# Fitting a minibinder to a helical patch on serine acetyltransferase

A tryptophan stood out on this face of bacterial serine acetyltransferase, among hydrophobic helical residues bordered by lysine and arginine. A 91-residue minibinder was varied against the site, and each mutant was compared with the parent, meaning the best design so far. All structures and effects on binding were computed, not measured.

Target sequence: MNAIKLYRIGHWFYKRRIPIIPRLIYYLIYLIYNASIPMAAEIGEGTKFGYGGMGVVVHSNCRIGRKVYIAQQVTIGARRAPWHGVPVIEDNCFIGVGAKLLGPIHIGTGSVIGANAVVVHDVPPHSVVAGVPARVIRKDIKIEDYYDWSALWGR

Starting binder: SDDMDVDEFFRKLRERGVDVEVDRRELRKVLRIARKFGFKSPDAILDAFERLMESDSDEDLFKFFAFVYKYNGLDAFKVLFAVFNAFQLAN

Predicted structure:
């Protein structure tokens, strides 16, 4: 069971302005997976959650690209004023367990966010960031070298 | 055309490793309109579930979910959704 499949159904209903069902599915995801994944969030194809989405929180205004792996306990959200806006995550990123992506930041394609990182600044493409606050610790990576990328998407 | 039988649907579910208990009267409502919507057999519905498991969308399946909700109401939608969730768990 993975929250992404329920999200796809609810988002389809949401885009067509069909009442009740998007809200029902949001609460079912909340109860079943203990995750907050709003039907209004834009999540690209191929993107999925670790451990079904357990502990994941996504802001309704977030944009998440294609083939992004979002591990458990990840928060993708806003910051308090004056840091207005929410994260944009480009294609082919790996978001490590417990990471916090906060505020108006841009996560460049093919990048890896380390476990428990607190990301409050933009991340260049093909980079690894880690720490609190997160900083770039490696550049010019191939994401396949960091994770069994084909196994993540080979379902 | 013959209506899709509830017992046959459960048999096909069990063949695919799914064991779920749902309101049979509501399921019958769902299955009655499935043929009208283009799903001609239990396997056609379950094949659509499998396609959704392997992809990010199945427009015909989503339309079927929406039609069940609009035509038969929330309780019938909940039954169809519960069957899908059980299928996802097993596969």
């Amino acid at each position: 069971m993975n929250a992404i499949k329920l999200y796809r159904i609810g988002h389809w209903f949401y885009k067509r302005r069909i009442p009740i069902i998007p809200r029902l599915i949001y609460y079912l995801i909340y109860l079943i997976y203990n995750a907050s994944i709003p039907m209004a969030a834009e999540i690209g194809e191929g993107t999925k959650f670790g451990y079904g989405g357990m502990g994941v929180v996504v802001h309704s205004n977030c944009r998440i690209g294609r083939k992004v792996y979002i591990a458990q306990q990840v928060t993708i959200g806003a910051r308090r004023a004056p840091w207005h806006g929410v994260p944009v995550i480009e294609d082919n990123c790996f978001i490590g367990v417990g990471a916090k992506l906060l505020g108006p930041i841009h996560i460049g394609t093919g990048s890896v966010i380390g476990a428990n990182a607190v990301v409050v600044h933009d991340v260049p493409p093909h980079s690894v960031v880690a720490g609190v606050p997160a900083r770039v610790i490696r550049k010019d990576i191939k994401i396949e070298d960091y994770y069994d990328w084909s196994a993540l998407w080979g379902r | 055309s013959d209506d899709m039988d509830v017992d046959e649907f459960f048999r096909k579910l069990r063949e695919r490793g799914v064991d779920v208990e749902v309101d049979r009267r509501e399921l019958r409502k769902v299955l009655r309109i499935a043929r009208k919507f283009g799903f001609k057999s239990p396997d056609a519905i379950l094949d659509a579930f499998e396609r959704l498991m392997e992809s990010d969308s199945d427009e015909d399946l989503f339309k079927f979910f929406a039609f069940v909700y609009k035509y038969n109401g929330l309780d019938a939608f909940k039954v169809l959704f519960a069957v899908f969730n059980a299928f996802q768990l097993a596969n």

## Helices 4 and 5 and the loop before them

The Asp56Thr/Ala66Gly/Phe77Tyr mutant's predicted affinity sank below the parent's. Loop residue Asp56 had paired with target Arg8, while Ala66 and Phe77 met target Phe13. No reliable pose emerged, so a lost salt bridge, a helix loosened by glycine and a buried hydroxyl all remained possible causes.

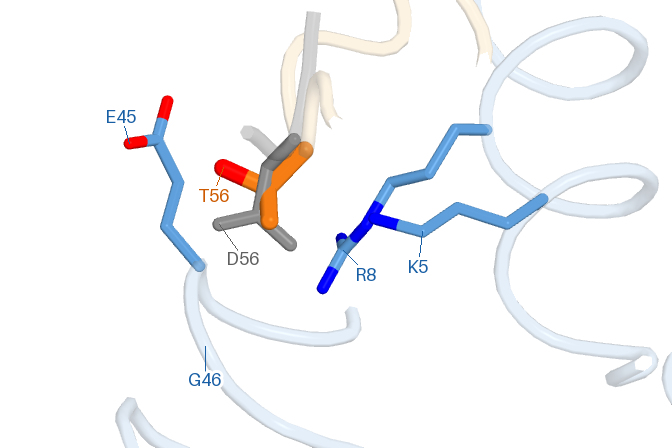
Asp56Thr laid onto the parent's pose, with the old side chain gray, the new one orange, and target Lys5, Arg8, Glu45 and Gly46 blue. These views use one predicted model apiece and draw its polar contacts as dashes; the description keeps to bonds found in a majority of the models.

In the Phe62Ala mutant, the binder's modelled hold was weaker. Phe62 had reached from helix 4 to target Arg8, Ile9 and Trp12. The mutant's placement was uncertain, but a methyl group presumably could not span that surface.

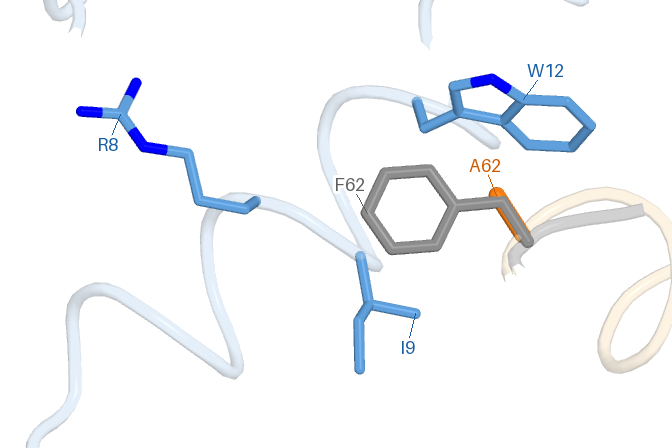
Phe62Ala overlaid on the parent's pose, beside target Arg8, Ile9 and Trp12.

The computed affinity of Phe81Leu came out far ahead, and this mutant became the parent. On helix 5, leucine still touched target Leu6 and Leu28 but gave up Ile9 and Ile25. Lost contacts did not explain the gain, though the smaller side chain may have let the helix settle better.

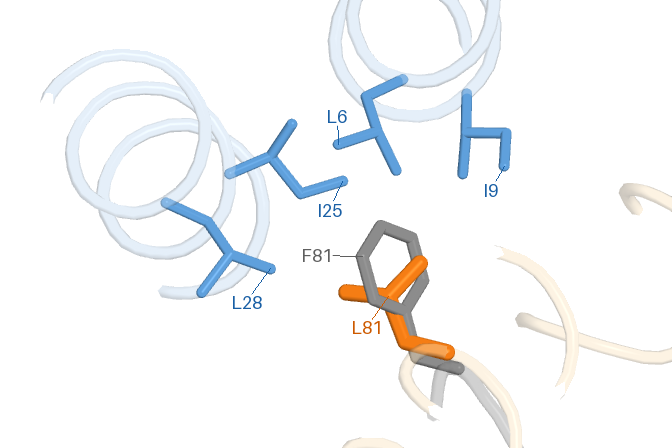
Phe81Leu among target Leu6, Ile9, Ile25 and Leu28.

With Glu59Lys/Phe84Tyr, predicted affinity fell far below the parent's. Glu59 had hydrogen-bonded to target Trp12 and paired with Arg16, while Phe84 lay against target Lys5, Leu6 and Ile9. Charge reversal or an ill-placed hydroxyl could have been responsible, and no dependable structure helped decide.

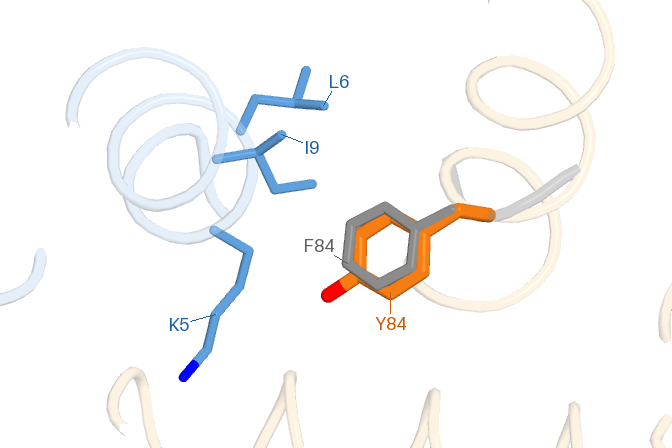
Phe84Tyr on the parent's pose, near target Lys5, Leu6 and Ile9.

In Phe65Val, the modelled grip was much weaker. Phe65, on helix 4, had covered target Ile9 and Phe13. The mutant could not be placed with confidence; valine, short and branched near the backbone, probably offered both less reach and a less stable helix.

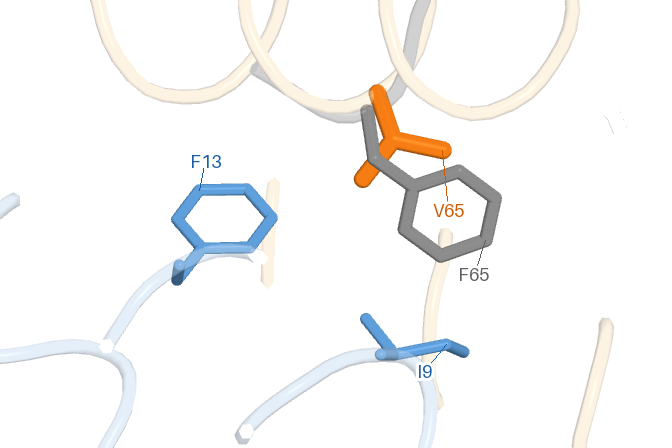
Phe65Val superimposed on the parent, facing target Ile9 and Phe13.

Asn85Val/Leu89Lys came out ahead in predicted affinity, and both changes were kept. Late in helix 5, Asn85 had only grazed target Leu6, Ile32 and Tyr33, whereas valine packed against Leu6. Lys89 preserved leucine's contact with target Met1. Better hydrophobic packing was a plausible reason, although neither change was tested alone.

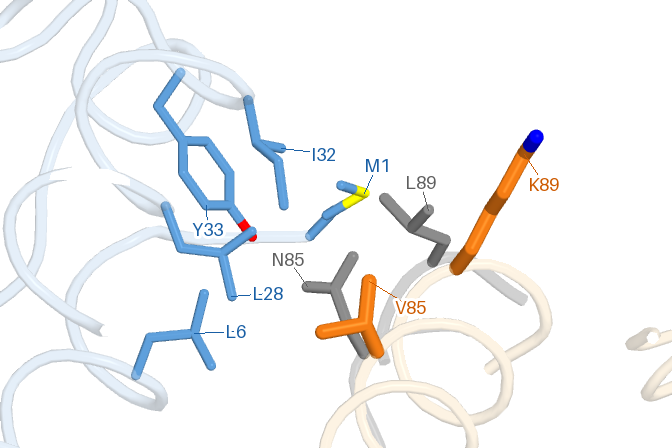
Asn85Val/Leu89Lys with target Met1, Leu6, Leu28, Ile32 and Tyr33.

## The target's N terminus and the adjoining helix

The Gln88Glu mutant's expected affinity stayed about level, and the parent was retained. Glutamate kept glutamine's contact with target Met1 and its hydrogen bond to the Asn2 backbone, adding contact with Lys5 and a hydrogen bond to Tyr33. Binder Asp56, however, lost its salt bridge to target Lys5 and approached the like-charged Glu45, perhaps offsetting those additions.

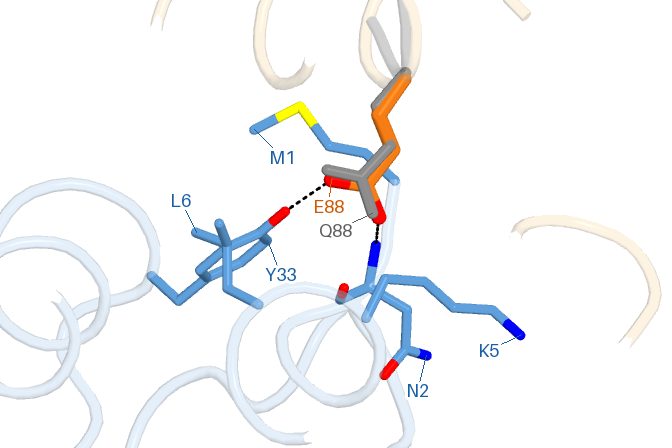
Gln88Glu beside target Met1, Asn2, Lys5 and Tyr33.

When Phe62Ala was repeated on this parent, the computed hold was far weaker. The ring bridging target Arg8, Ile9 and Trp12 was again gone, and again no trustworthy pose resulted. The improvements on helix 5 apparently could not compensate.

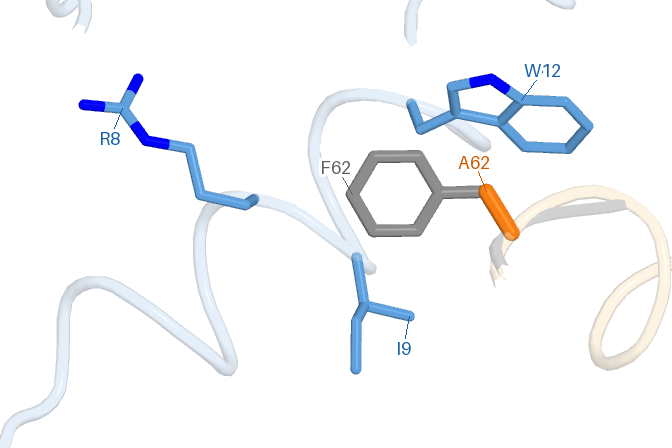
Phe62Ala laid onto this parent's pose, against target Arg8, Ile9 and Trp12.

The predicted affinity of Leu52Ala/Gln88Leu came out behind. On helix 3, Ala52 kept the backbone hydrogen bond to target Lys5 but no longer reached Ile9. Leu88 exchanged the contacts with target Met1 and Asn2 for packing against Lys5 and Leu6, and binder Phe84 lost touch with Lys5. Either change could have been costly.

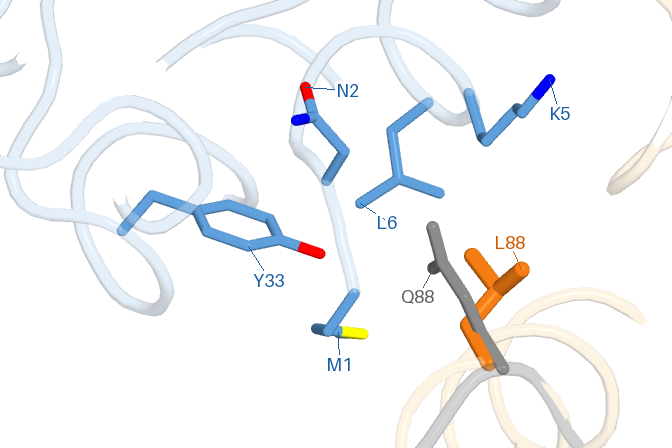
Gln88Leu near target Met1, Asn2, Lys5 and Leu6.

For Phe62Leu/Phe84Glu, computed affinity dropped far below the parent's. Both rings had rested on target Ile9, and the mutant's binding geometry was unresolved. Leucine likely covered less surface, while glutamate would have put a charge beside target Leu6 and Ile9, where shedding water is expensive.

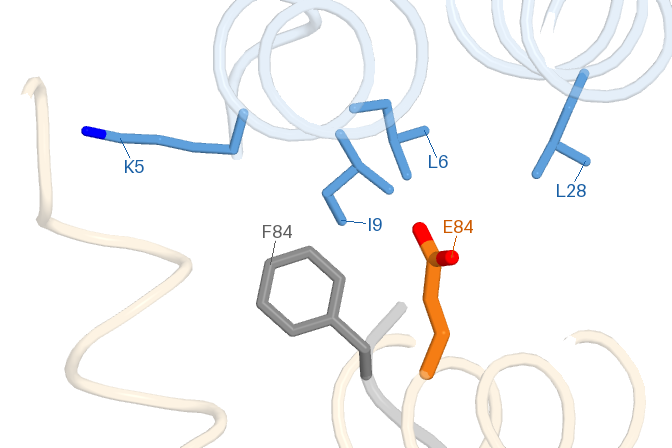
Phe84Glu overlaid on the parent, with target Lys5, Leu6, Ile9 and Leu28.

## The binder's loop and the face of helix 4

In Ser57Lys/Phe65Leu/Ala66Lys, the modelled hold was essentially unchanged, so the parent stayed. Lys57 formed a salt bridge with target Glu45, where serine had made no lasting contact. Leu65 still met target Ile9 and Phe13, and Lys66 added target Ile18 to alanine's Trp12 and Phe13. In this combination, position 65 did not need a ring.

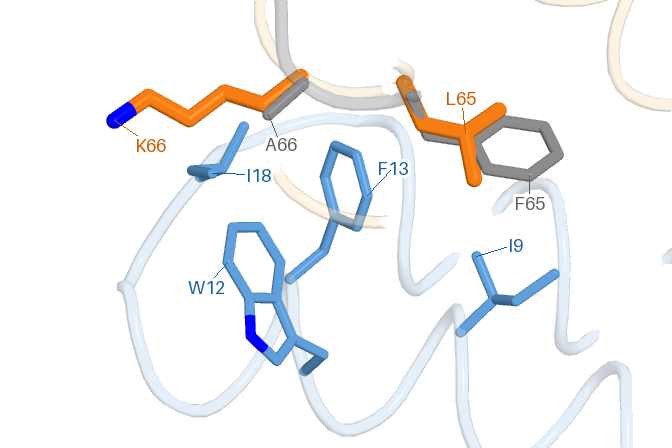
Phe65Leu/Ala66Lys facing target Ile9, Trp12, Phe13 and Ile18.

Ser55Ile came out far behind in predicted affinity. Ser55 had hydrogen-bonded through its backbone to target Lys5, and the mutant yielded no convincing pose. A backbone bond depends on local shape, so bulky isoleucine may have broken it by distorting the loop.

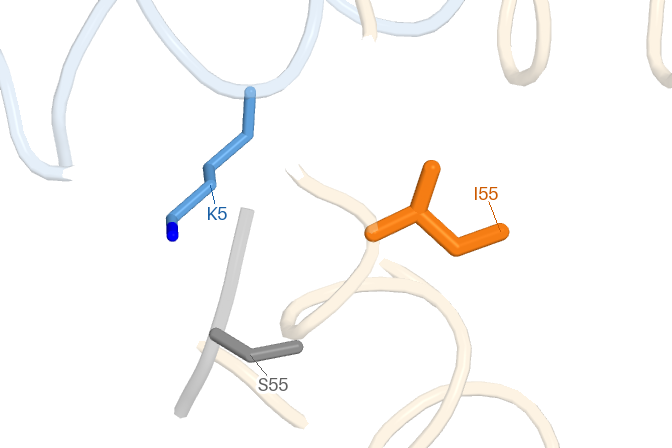
Ser55Ile on the parent's pose, next to target Lys5.

The expected affinity of Lys63Ala/Phe65Met/Gln88His stayed roughly level, and the changes were not kept. Ala63 only brushed target Trp12, on which lysine had rested, and binder Asp56 lost its salt bridge to target Lys5. Met65 maintained the packing on target Ile9 and Phe13, while His88 kept glutamine's contacts and added Lys5. Methionine, like leucine, seemed long enough for position 65.

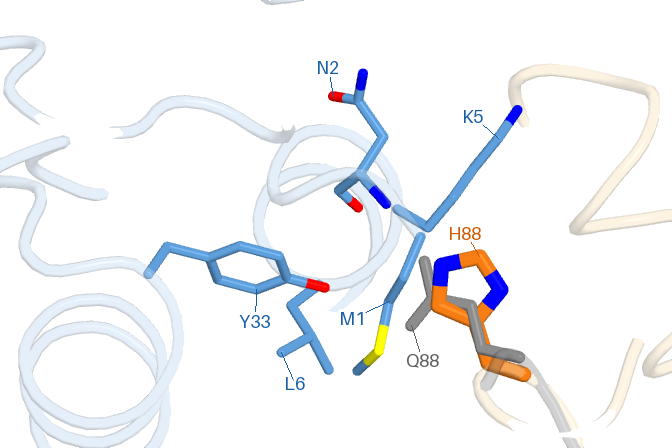
Gln88His beside target Met1, Asn2 and Lys5.

## Around the target's Lys5

In Met4Glu/Leu52Phe/Asn72Gly, the predicted hold was stronger, and all three changes were carried forward. Phe52 kept leucine's backbone bond to target Lys5 and contact with Ile9, and also packed along Lys5 and Arg8, whose hydrocarbon stems suit a flat ring. Binder Asp56 lost its salt bridges to both. Binder positions 4 and 72 made no steady contact before or after, making Phe52 the likeliest contributor, though it was never isolated.

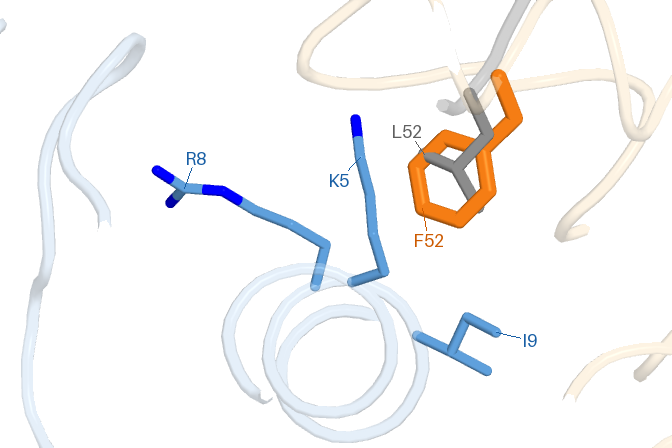
Leu52Phe against target Lys5, Arg8 and Ile9.

The computed affinity of Met53Gln/Ser55Asp/Glu59Tyr came out far behind. Gln53 gained a backbone hydrogen bond to target Lys5, but Asp55 lost one, and Tyr59 gave up glutamate's links to target Trp12 and Arg16. Binder Asp56 traded target Glu45 and Gly46 for Lys5 and Arg8. The polar losses probably outweighed the gains.

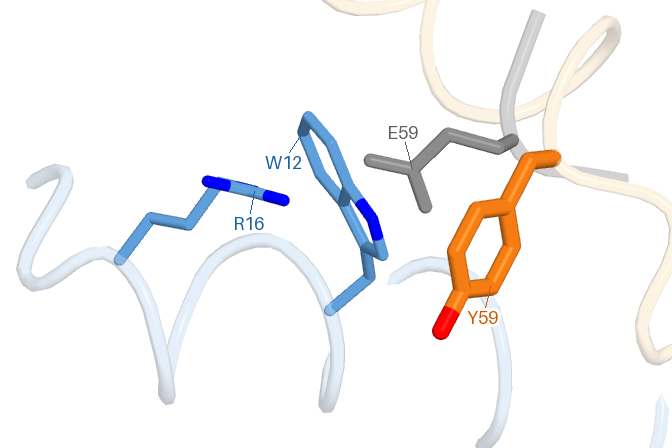
Glu59Tyr with target Trp12 and Arg16.

With Phe52Ile/Ser55Tyr/Tyr69Met, predicted affinity sank far below the parent's. Ile52 retained only its backbone bond to target Lys5, and Tyr55 lost the one serine had made. On helix 4, Met69 kept target Ile21 but released Ile18. Each position gave something up, so none could be singled out.

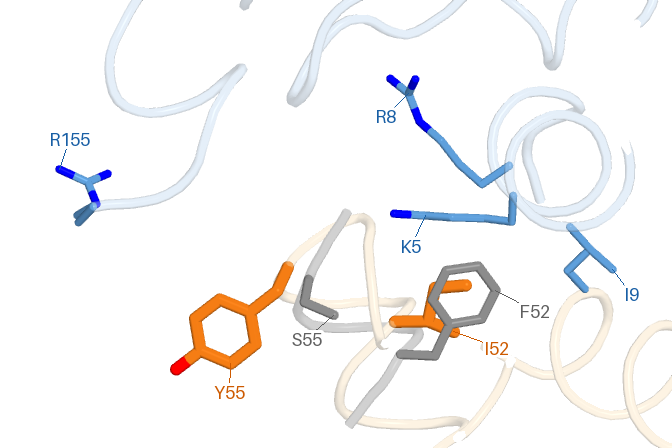
Phe52Ile/Ser55Tyr near target Lys5, Arg8, Ile9 and Arg155.

In Gln88Trp/Lys89Tyr, the modelled grip was weaker. Trp88 spread across target Met1, Asn2, Lys5 and Leu6 but lacked this parent's hydrogen bonds to Asn2 and Tyr33. Position 89 still touched target Met1. Binder Phe84 and Val85 both left target Leu6, suggesting that the added bulk displaced helix 5.

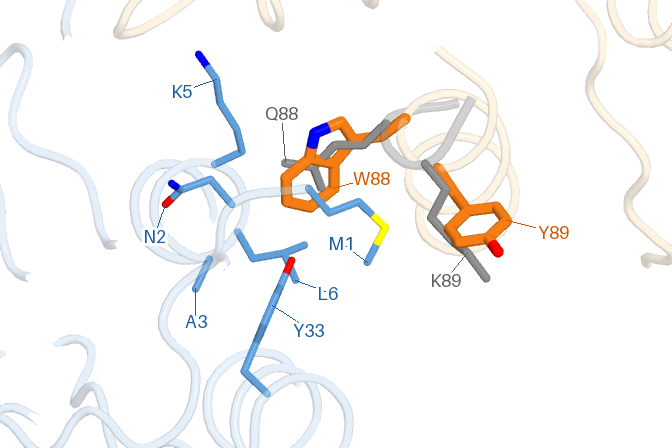
Gln88Trp/Lys89Tyr beside target Met1, Asn2, Lys5, Leu6 and Tyr33.

Phe52Glu/Met53Leu came out far behind in expected affinity. Glu52 kept the backbone bond but lost the ring's packing on target Lys5, Arg8 and Ile9, while Leu53, like methionine, only skimmed Lys5. Binder Asp56 regained salt bridges to target Lys5 and Arg8, apparently a poor substitute for that packing.

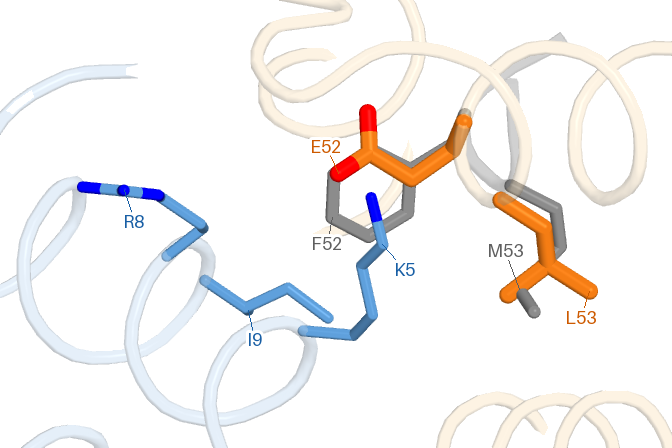
Phe52Glu/Met53Leu with target Lys5, Arg8 and Ile9.

## The whole interface

The best design overall was Met4Glu/Leu52Phe/Asn72Gly/Phe81Leu/Asn85Val/Leu89Lys. It was predicted to bind far better than the start, with a confidently modelled interface.

Final binder: SDDEDVDEFFRKLRERGVDVEVDRRELRKVLRIARKFGFKSPDAILDAFERFMESDSDEDLFKFFAFVYKYGGLDAFKVLLAVFVAFQKAN

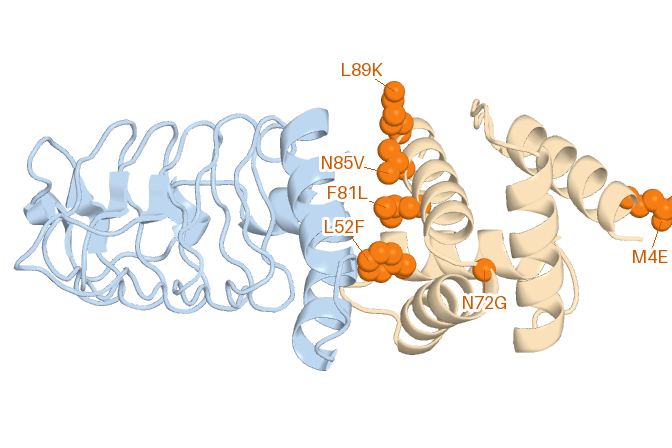
The final complex, with the target pale blue, the binder pale orange and side chains that differ from the start as orange spheres.

The predictions favored a hydrophobic binder face over target Leu6, Ile9, Trp12 and Phe13. Single changes supported phenylalanine over alanine at binder position 62, leucine over phenylalanine at 81, and more reach than valine at 65. Combined changes suggested that leucine or methionine could also serve at 65, and pointed to phenylalanine at 52 and 84 and valine at 85.

At the rim, the predictions favored small Ser55 for its backbone bond to target Lys5 and, less certainly, Glu59 for target Trp12 and Arg16 and a hydrogen-bonding side chain at 88. They disfavored bulk at 55, acids replacing the rings at 52 or 84, and paired aromatics at 88 and 89. Extra salt bridges did not reliably help, so well-fitted hydrophobic packing appeared to matter most.